# Reading a Minibinder Interface on MntR

A tyrosine, lodged in a loop between helices, marks this site on MntR, a transcriptional regulator from Chlorobiaceae. Around it lie phenylalanines and aliphatic side chains, bordered by glutamates and an arginine. The binder is a helical miniprotein of 74 residues.

Target sequence: MPSESSEMYIQTIFRLTRKQSNASISEVAAALGFSLSTVSEKVKHLTHDGYLVHEWREHVSLSEKGQITACRILRKRRLIETFLYKFAGYGLHEVHDEACRLEHVISERLADAIEGMLGFPKTDPHGHDIPSKKGILPERKLTTLYETADEKSVTVAALQTTDPELLKYINDMGLTPGIRCQVIDKAPFKGPVRIKVNDRILPLSVTMASLIEVVPSPSTNDKPVRNKQNNVKAPVAPIKS

Starting binder: MEEEESEYEKEFQMLFESIFEYSLEHGEDPSKFYKKLRKKFGEENAKLFKRFLKEFLKRNGLSVEDVEEEEEEE

Predicted structure:
Amino acid sequence: MPSESSEMYIQTIFRLTRKQSNASISEVAAALGFSLSTVSEKVKHLTHDGYLVHEWREHVSLSEKGQITACRILRKRRLIETFLYKFAGYGLHEVHDEACRLEHVISERLADAIEGMLGFPKTDPHGHDIPSKKGILPERKLTTLYETADEKSVTVAALQTTDPELLKYINDMGLTPGIRCQVIDKAPFKGPVRIKVNDRILPLSVTMASLIEVVPSPSTNDKPVRNKQNNVKAPVAPIKS
Amino acid sequence: MEEEESEYEKEFQMLFESIFEYSLEHGEDPSKFYKKLRKKFGEENAKLFKRFLKEFLKRNGLSVEDVEEEEEEE
Repeated sequence: MPSESSEMYIQTIFRLTRKQSNASISEVAAALGFSLSTVSEKVKHLTHDGYLVHEWREHVSLSEKGQITACRILRKRRLIETFLYKFAGYGLHEVHDEACRLEHVISERLADAIEGMLGFPKTDPHGHDIPSKKGILPERKLTTLYETADEKSVTVAALQTTDPELLKYINDMGLTPGIRCQVIDKAPFKGPVRIKVNDRILPLSVTMASLIEVVPSPSTNDKPVRNKQNNVKAPVAPIKS
Repeated sequence: MEEEESEYEKEFQMLFESIFEYSLEHGEDPSKFYKKLRKKFGEENAKLFKRFLKEFLKRNGLSVEDVEEEEEEE
């Protein structure tokens, strides 16, 4: 097992390469808050140990061994987060930091015991997929609330932030995974997105609406847009409520 | 091996003592956590959980009566 420091690098590079094929040394340094020389030296050692692949122009990616290692660490984190949330009374905004501390000291044996106690969960409290024991993490591309059409009903699937203040705010608004909501409208000039949840209408910033991922609701009762043109045979300009 | 079991016990202790501390910080009785989860553990892990809970309660000047009453029911 790599050291905690090495695990932090591997996890950081994993995160940076989820949406791009590789990461630059400067991106890794910025994400970790270390100097370029410190990061460059560590990346050299991890490459030598078989966790990283050196790419063109001071870029790196994870090797197969690195990918498996990153997924195993992430599995531990997400199982611990799920356990703390479901059984220990931790808030949605509180589980990440504790799980990050514990993931480096928990063996696969204890992680397996936790997984069994939880009933083999597929997702963590934030809605993120829990990697398999084999180091496989599904790649899901989900629509955000911001990308959701006006008046469409959706179910919150995942929250794409680790910021505890944002998570607490989202939780206090009632927008946790599994919750059903409806996009009402979106104000122009990147103004707020209005949503309906639990019979309340709440404004969200574009930033926040873009961090909340959703899936279609299994049984939607979308209310029709109050637009006389939509209720007549001939097409006309829409009329907002 | 005994060394491997000792490391497992340390890991178990770290996880569950963090949870016990959190319970105290939020005004909740850590022994409620034991009652909620004891049946979900295997026999070995349930013994470890009970032992570390008792040690934690004693270190914090709290009663172990509820945990010992569960022993009599088992």

Every structure and every change in binding described here comes from computation, and none from measurement. Each design is made from, and compared with, the template: the best binder so far. Substitutions always refer to the binder.

## Design 1

Problem: How does F33L, in the second helix, affect the complex?

Solution: It is predicted to stabilize the complex. The binder's F33 rests against target F87 and A88, whereas L33 only grazes them. The contacts do not explain the gain, though a smaller hydrophobic side chain may let its neighbors settle more comfortably. F33L joins the template.

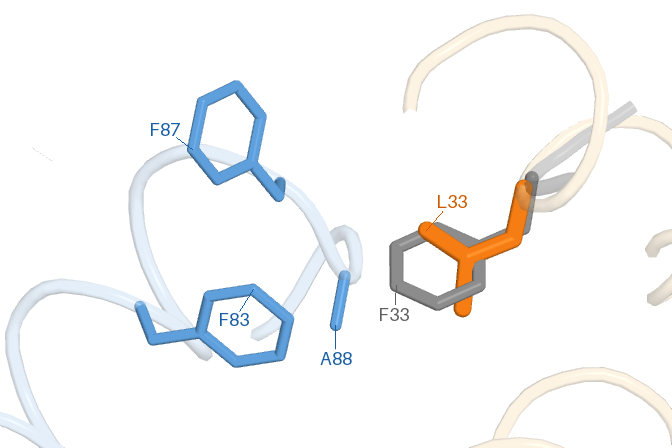
F33L beside target F83, F87 and A88, with the old side chain gray, the new one orange and target residues blue. Here and below, any dashes link polar atoms that lie close in one sampled model; the text follows the consensus of the predictions, so the two can differ.

## Design 2

Problem: What follows from Y8H, early in the first helix?

Solution: The modelled interaction gets much weaker. In the template, Y8 lies against target R109 and L110, where a broad ring can cover the nonpolar parts of both. Histidine is smaller and more polar, and probably does this poorly. The variant cannot be placed reliably on the target, so its contacts are unknown. Y8 stays.

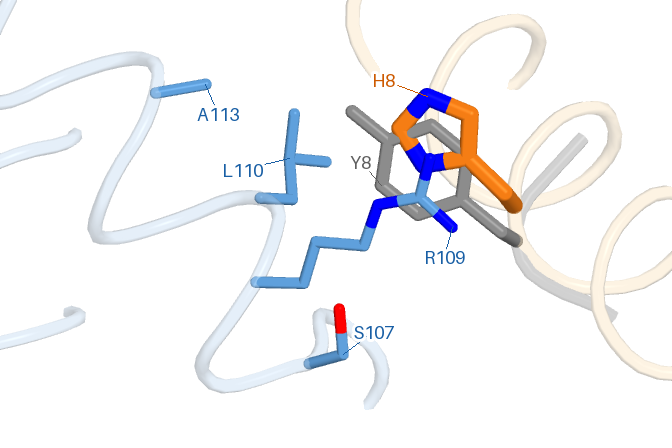
Y8H with target S107, R109, L110 and A113.

## Design 3

Problem: What does Y22H do, farther along the first helix?

Solution: This substitution strengthens the modelled interaction. Like the tyrosine, H22 sits against target Y90 and E94 and hydrogen bonds to E94, although it gives up contact with G89. A backbone hydrogen bond from binder S18 to target Y90, seen in the starting design, also returns. The compact ring may suit this polar edge by reaching the glutamate with less bulk. Y22H is carried forward.

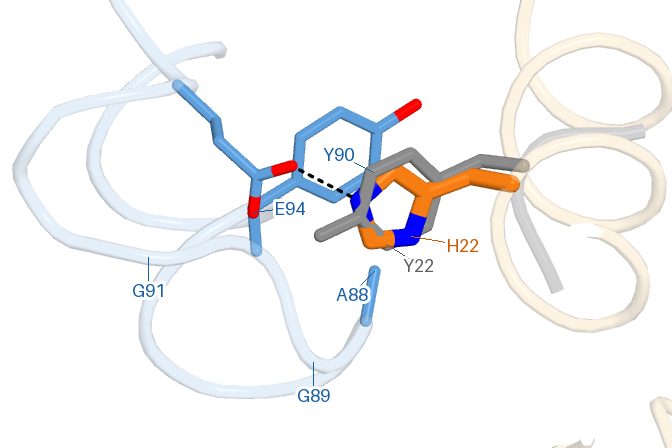
Y22H with target A88, G89, Y90, G91 and E94.

## Design 4

Problem: How does the binder fare with S23L, in the first helix?

Solution: S23L is predicted to destabilize the complex. Serine has no lasting target contact here, and leucine reaches target A88. However, binder H22 loses its packing and hydrogen bond with target E94, and binder S18 loses its backbone bond to Y90. The added bulk seems to displace interactions worth more than the one it makes. The template keeps S23.

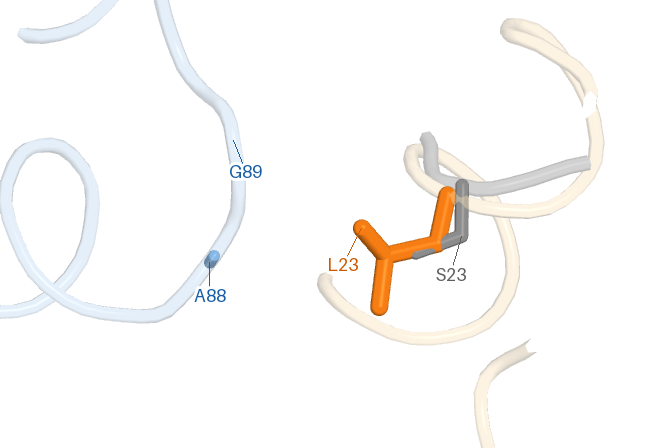
S23L near target A88 and G89.

## Design 5

Problem: What happens when K36E reverses a charge in the second helix?

Solution: The modelled interaction weakens. K36 only brushes target K86 and F87, and E36 brushes F87 alone. Such faint contacts do not account for the loss. Longer-range electrostatics could contribute, since the binder is already rich in glutamate. The substitution is dropped.

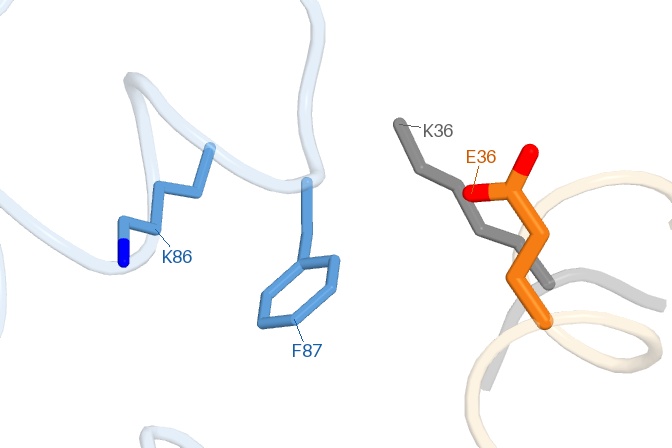
K36E near target K86 and F87.

## Design 6

Problem: What is the effect of Y8A, in the first helix?

Solution: Y8A is predicted to destabilize the complex severely. Alanine removes the ring that covers target R109 and L110, and again no trustworthy binding arrangement emerges. Alanine favors helices, so lost packing is a likelier cause than a damaged helix. Together with Y8H, this suggests a need for a large aromatic surface. The template is unchanged.

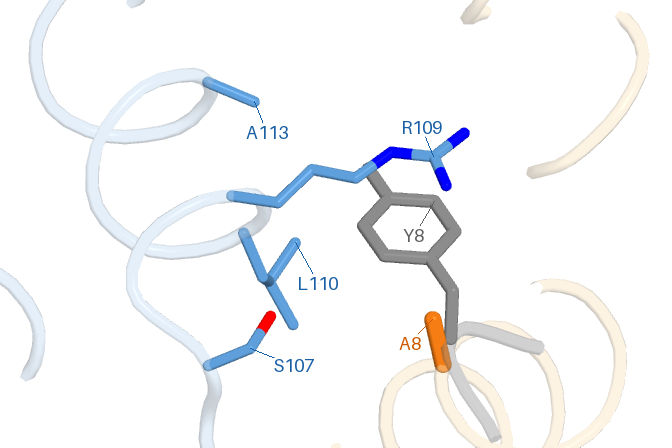
Y8A laid onto the earlier design's pose, with target S107, R109, L110 and A113.

## Design 7

Problem: Does F16M, midway along the first helix, change the interaction?

Solution: The modelled interaction gets stronger. Both side chains contact target F83, but their neighbors rearrange. Binder L15 gains contact with F83, I19 trades target L84 for Y90, and L33 settles against A88, while L37 loses F83 and M117. Flexible methionine may allow a better overall fit than a rigid ring does. F16M enters the template.

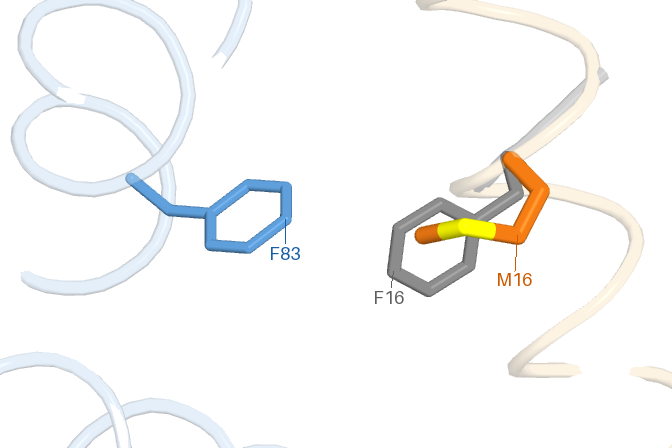
F16M beside target F83.

## Design 8

Problem: What comes of S18A+E28R+L37I, spanning the first helix, the following loop and the second helix?

Solution: Together they are predicted to stabilize the complex. A18 loses serine's hydrogen bond to target E98 but keeps the backbone bond to Y90. R28 donates a hydrogen bond to the backbone of target G89, where E28 has no steady partner. I37 keeps leucine's contact with target F87 and adds M117. Both new contacts are plausible contributors, but no substitution can be credited alone. All three are carried forward.

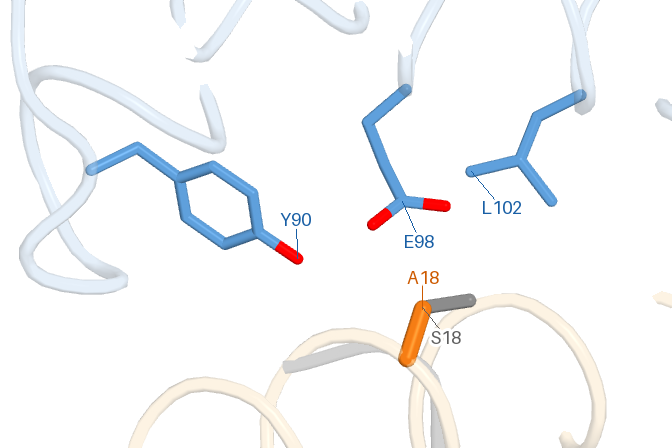
S18A with target Y90, E98 and L102.

## Design 9

Problem: What does F49A do in the third helix?

Solution: Predicted binding stays about the same. Neither side chain holds a contact with the target. Elsewhere, binder L15 picks up target I114 while binder I37 lets go of M117, shifts that may offset each other. This result says little about the ring's role in the binder's own fold. The template keeps F49.

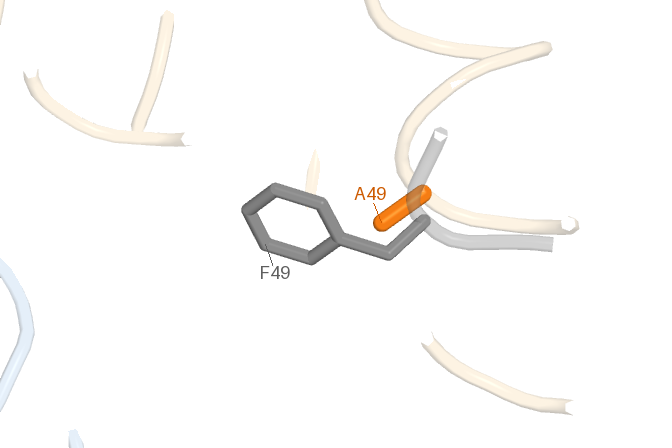
F49A, with no target residue close enough to be drawn.

## Design 10

Problem: How does the complex respond to F12L, in the first helix?

Solution: The modelled interaction becomes weaker. F12 leans on target L110, which the smaller leucine hardly reaches. Both side chains are hydrophobic, so the difference probably lies in size and shape. F12 remains in place.

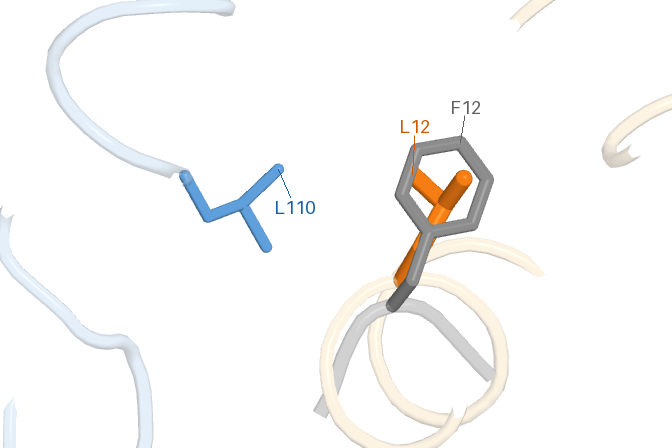
F12L beside target L110.

## Design 11

Problem: What results from E55Q, in the third helix?

Solution: The predicted stability of the complex is essentially unchanged. Neither glutamate nor glutamine engages the target here, and removing this one charge appears to matter little. The template retains E55.

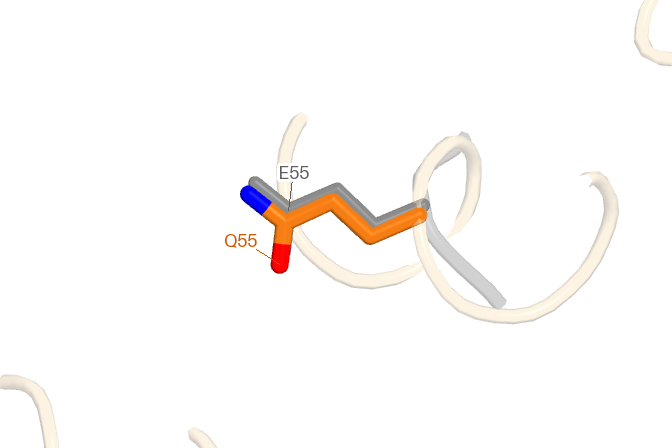
E55Q, which has no target residue near enough to be shown.

## Design 12

Problem: How does E11Q+F12Y+K36R, across the first two helices, compare with the template?

Solution: The combination is predicted to destabilize the complex. Q11 preserves glutamate's contacts with target I106 and S107, including hydrogen bonds to the side chain and backbone of S107, but loses L110. Y12 still meets L110. R36 rests more fully than lysine on target F87 and hydrogen bonds to the backbone of K86. Binder I19 shifts from target Y90 to L84.

A neutral amide may accept hydrogen bonds less well than a carboxylate, but the cause cannot be isolated. None of the three is kept.

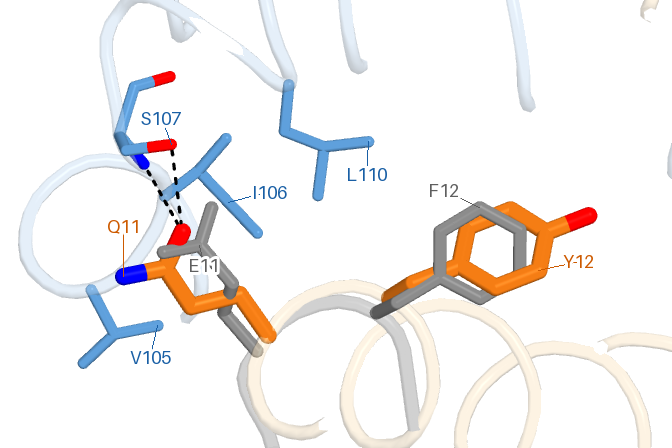
E11Q+F12Y with target V105, I106, S107 and L110.

## Design 13

Problem: What is the consequence of F41M, in the second helix?

Solution: The modelled interaction holds roughly steady. F41 contacts target F83 and M117, while M41 keeps only M117. Binder N45 gains M117 as I37 loses it, and L15 gains target I114. Methionine appears to be an adequate nonpolar replacement, but with no advantage, the template keeps F41.

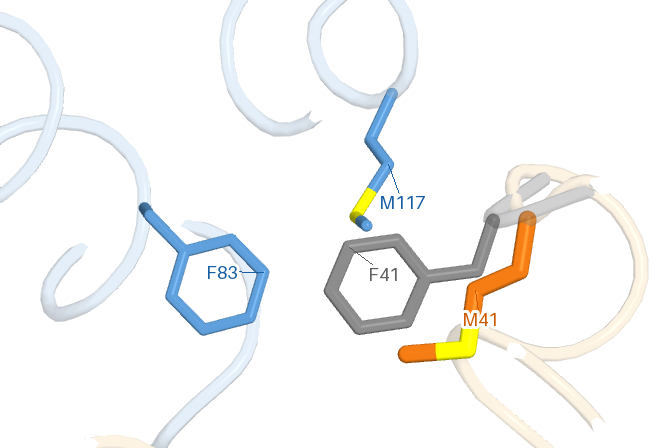
F41M with target F83 and M117.

## Design 14

Problem: What happens with I19G+F41M+F52L, one substitution in each helix?

Solution: There is little net change in predicted binding. I19 nestles among target F83, A88 and Y90, whereas G19 only skims the last two. M41 again keeps M117 without F83, and position 52 stays clear of the target. Binder M14 gains target L102 and L15 gains I114, while F12 loses L110.

The tolerance is surprising, since glycine removes packing and usually weakens helices. Repacking may compensate, but I19G is not tested alone. The template stands.

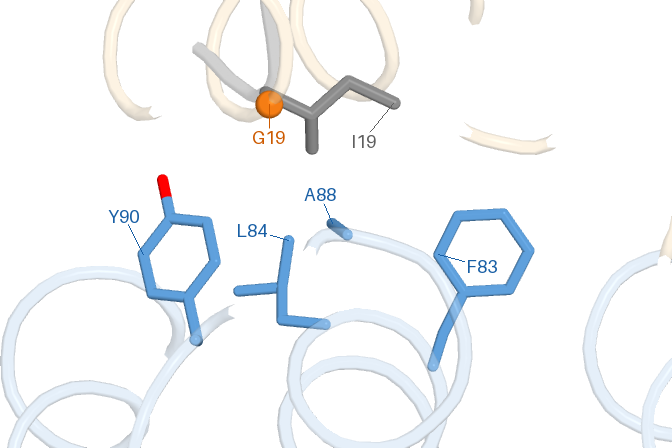
I19G with target F83, L84, A88 and Y90.

## Design 15

Problem: How does F41Y, which adds a hydroxyl in the second helix, affect binding?

Solution: The modelled interaction gets far weaker. Y41 keeps target M117 and hydrogen bonds to its backbone, but exchanges F83 for F87. Binder I19 also moves from target Y90 to L84. Since F41M loses F83 at no apparent cost, that loss alone is an unlikely explanation. More plausibly, the hydroxyl is costly to bury or forces the rigid ring into an awkward position. F41 is retained.

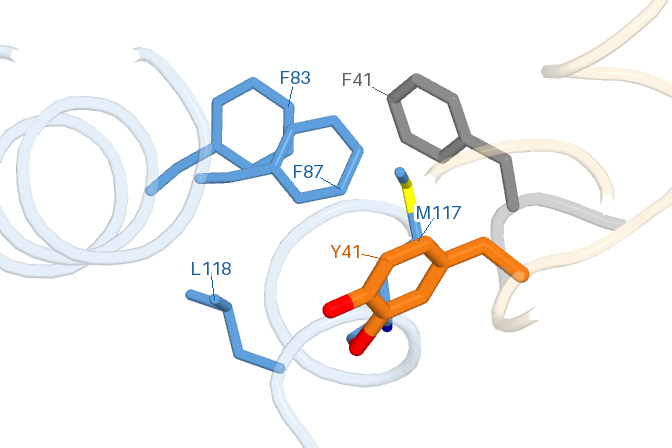
F41Y among target F83, F87, M117 and L118.

## Design 16

Problem: What does L15F+A18S+F41M do in the first two helices?

Solution: This set is predicted to destabilize the complex. L15 contacts target F83, while F15 also reaches I80, L102, L110 and I114. M41 keeps only M117, and binder L33 gains target F87. However, the restored S18 lacks the backbone bond to target Y90 and only grazes Y90 and E98. Binder I19 trades Y90 for L84, and H22 loses its hold on target E94.

F41M is neutral alone, and serine at position 18 supports the Y90 bond in earlier templates. The bulky F15 may therefore be levering the helix away, though this design cannot prove it. The set is not adopted.

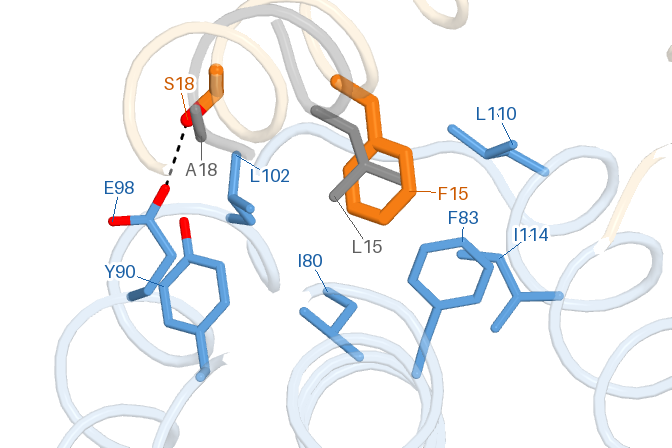
L15F+A18S with target I80, F83, Y90, E98, L102, L110 and I114.

## The resulting binder

The best binder is design 8, carrying F16M+S18A+Y22H+E28R+F33L+L37I. Its modelled interaction is much stronger than that of the starting design, and its interface is predicted with confidence.

Final sequence: MEEEESEYEKEFQMLMEAIFEHSLEHGRDPSKLYKKIRKKFGEENAKLFKRFLKEFLKRNGLSVEDVEEEEEEE

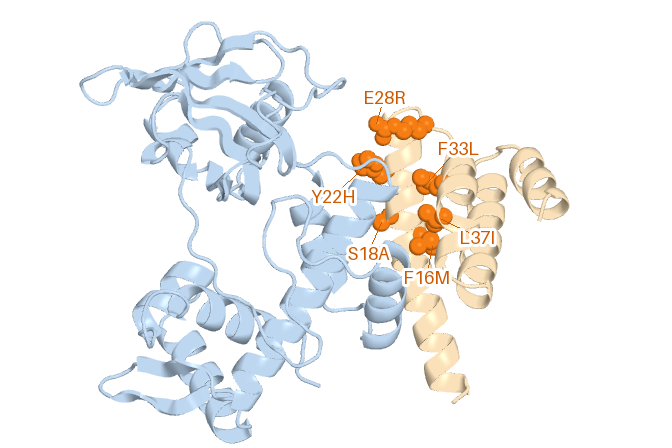
The whole final complex, with the target pale blue, the binder pale orange and side chains that differ from the start shown as orange spheres.

## What this target wants

At one end of the site, the predictions favor large aromatic side chains: binder Y8 over target R109 and L110, and F12 against L110. Nearby, binder E11 hydrogen bonds to target S107, and E5 and E44 form salt bridges with R109, although these glutamates are not tested individually.

Around target F83, F87 and M117, the predictions favor nonpolar side chains of moderate bulk. Binder L15, I19, I37 and F41 supply the contacts, and methionine is tolerated at position 41. Methionine at 16 and leucine at 33 each do better than phenylalanine.

At the other end, the favored arrangement is polar. Binder H22 and H26 hydrogen bond to target E94, R28 to the backbone of G89, and the backbone of A18 to Y90.

The predictions argue against shrinking positions 8 or 12, and against leucine at 23, glutamate at 36 and especially tyrosine at 41. They also caution against added bulk that pulls the binder away from target Y90 and E94, even when it brings new contacts.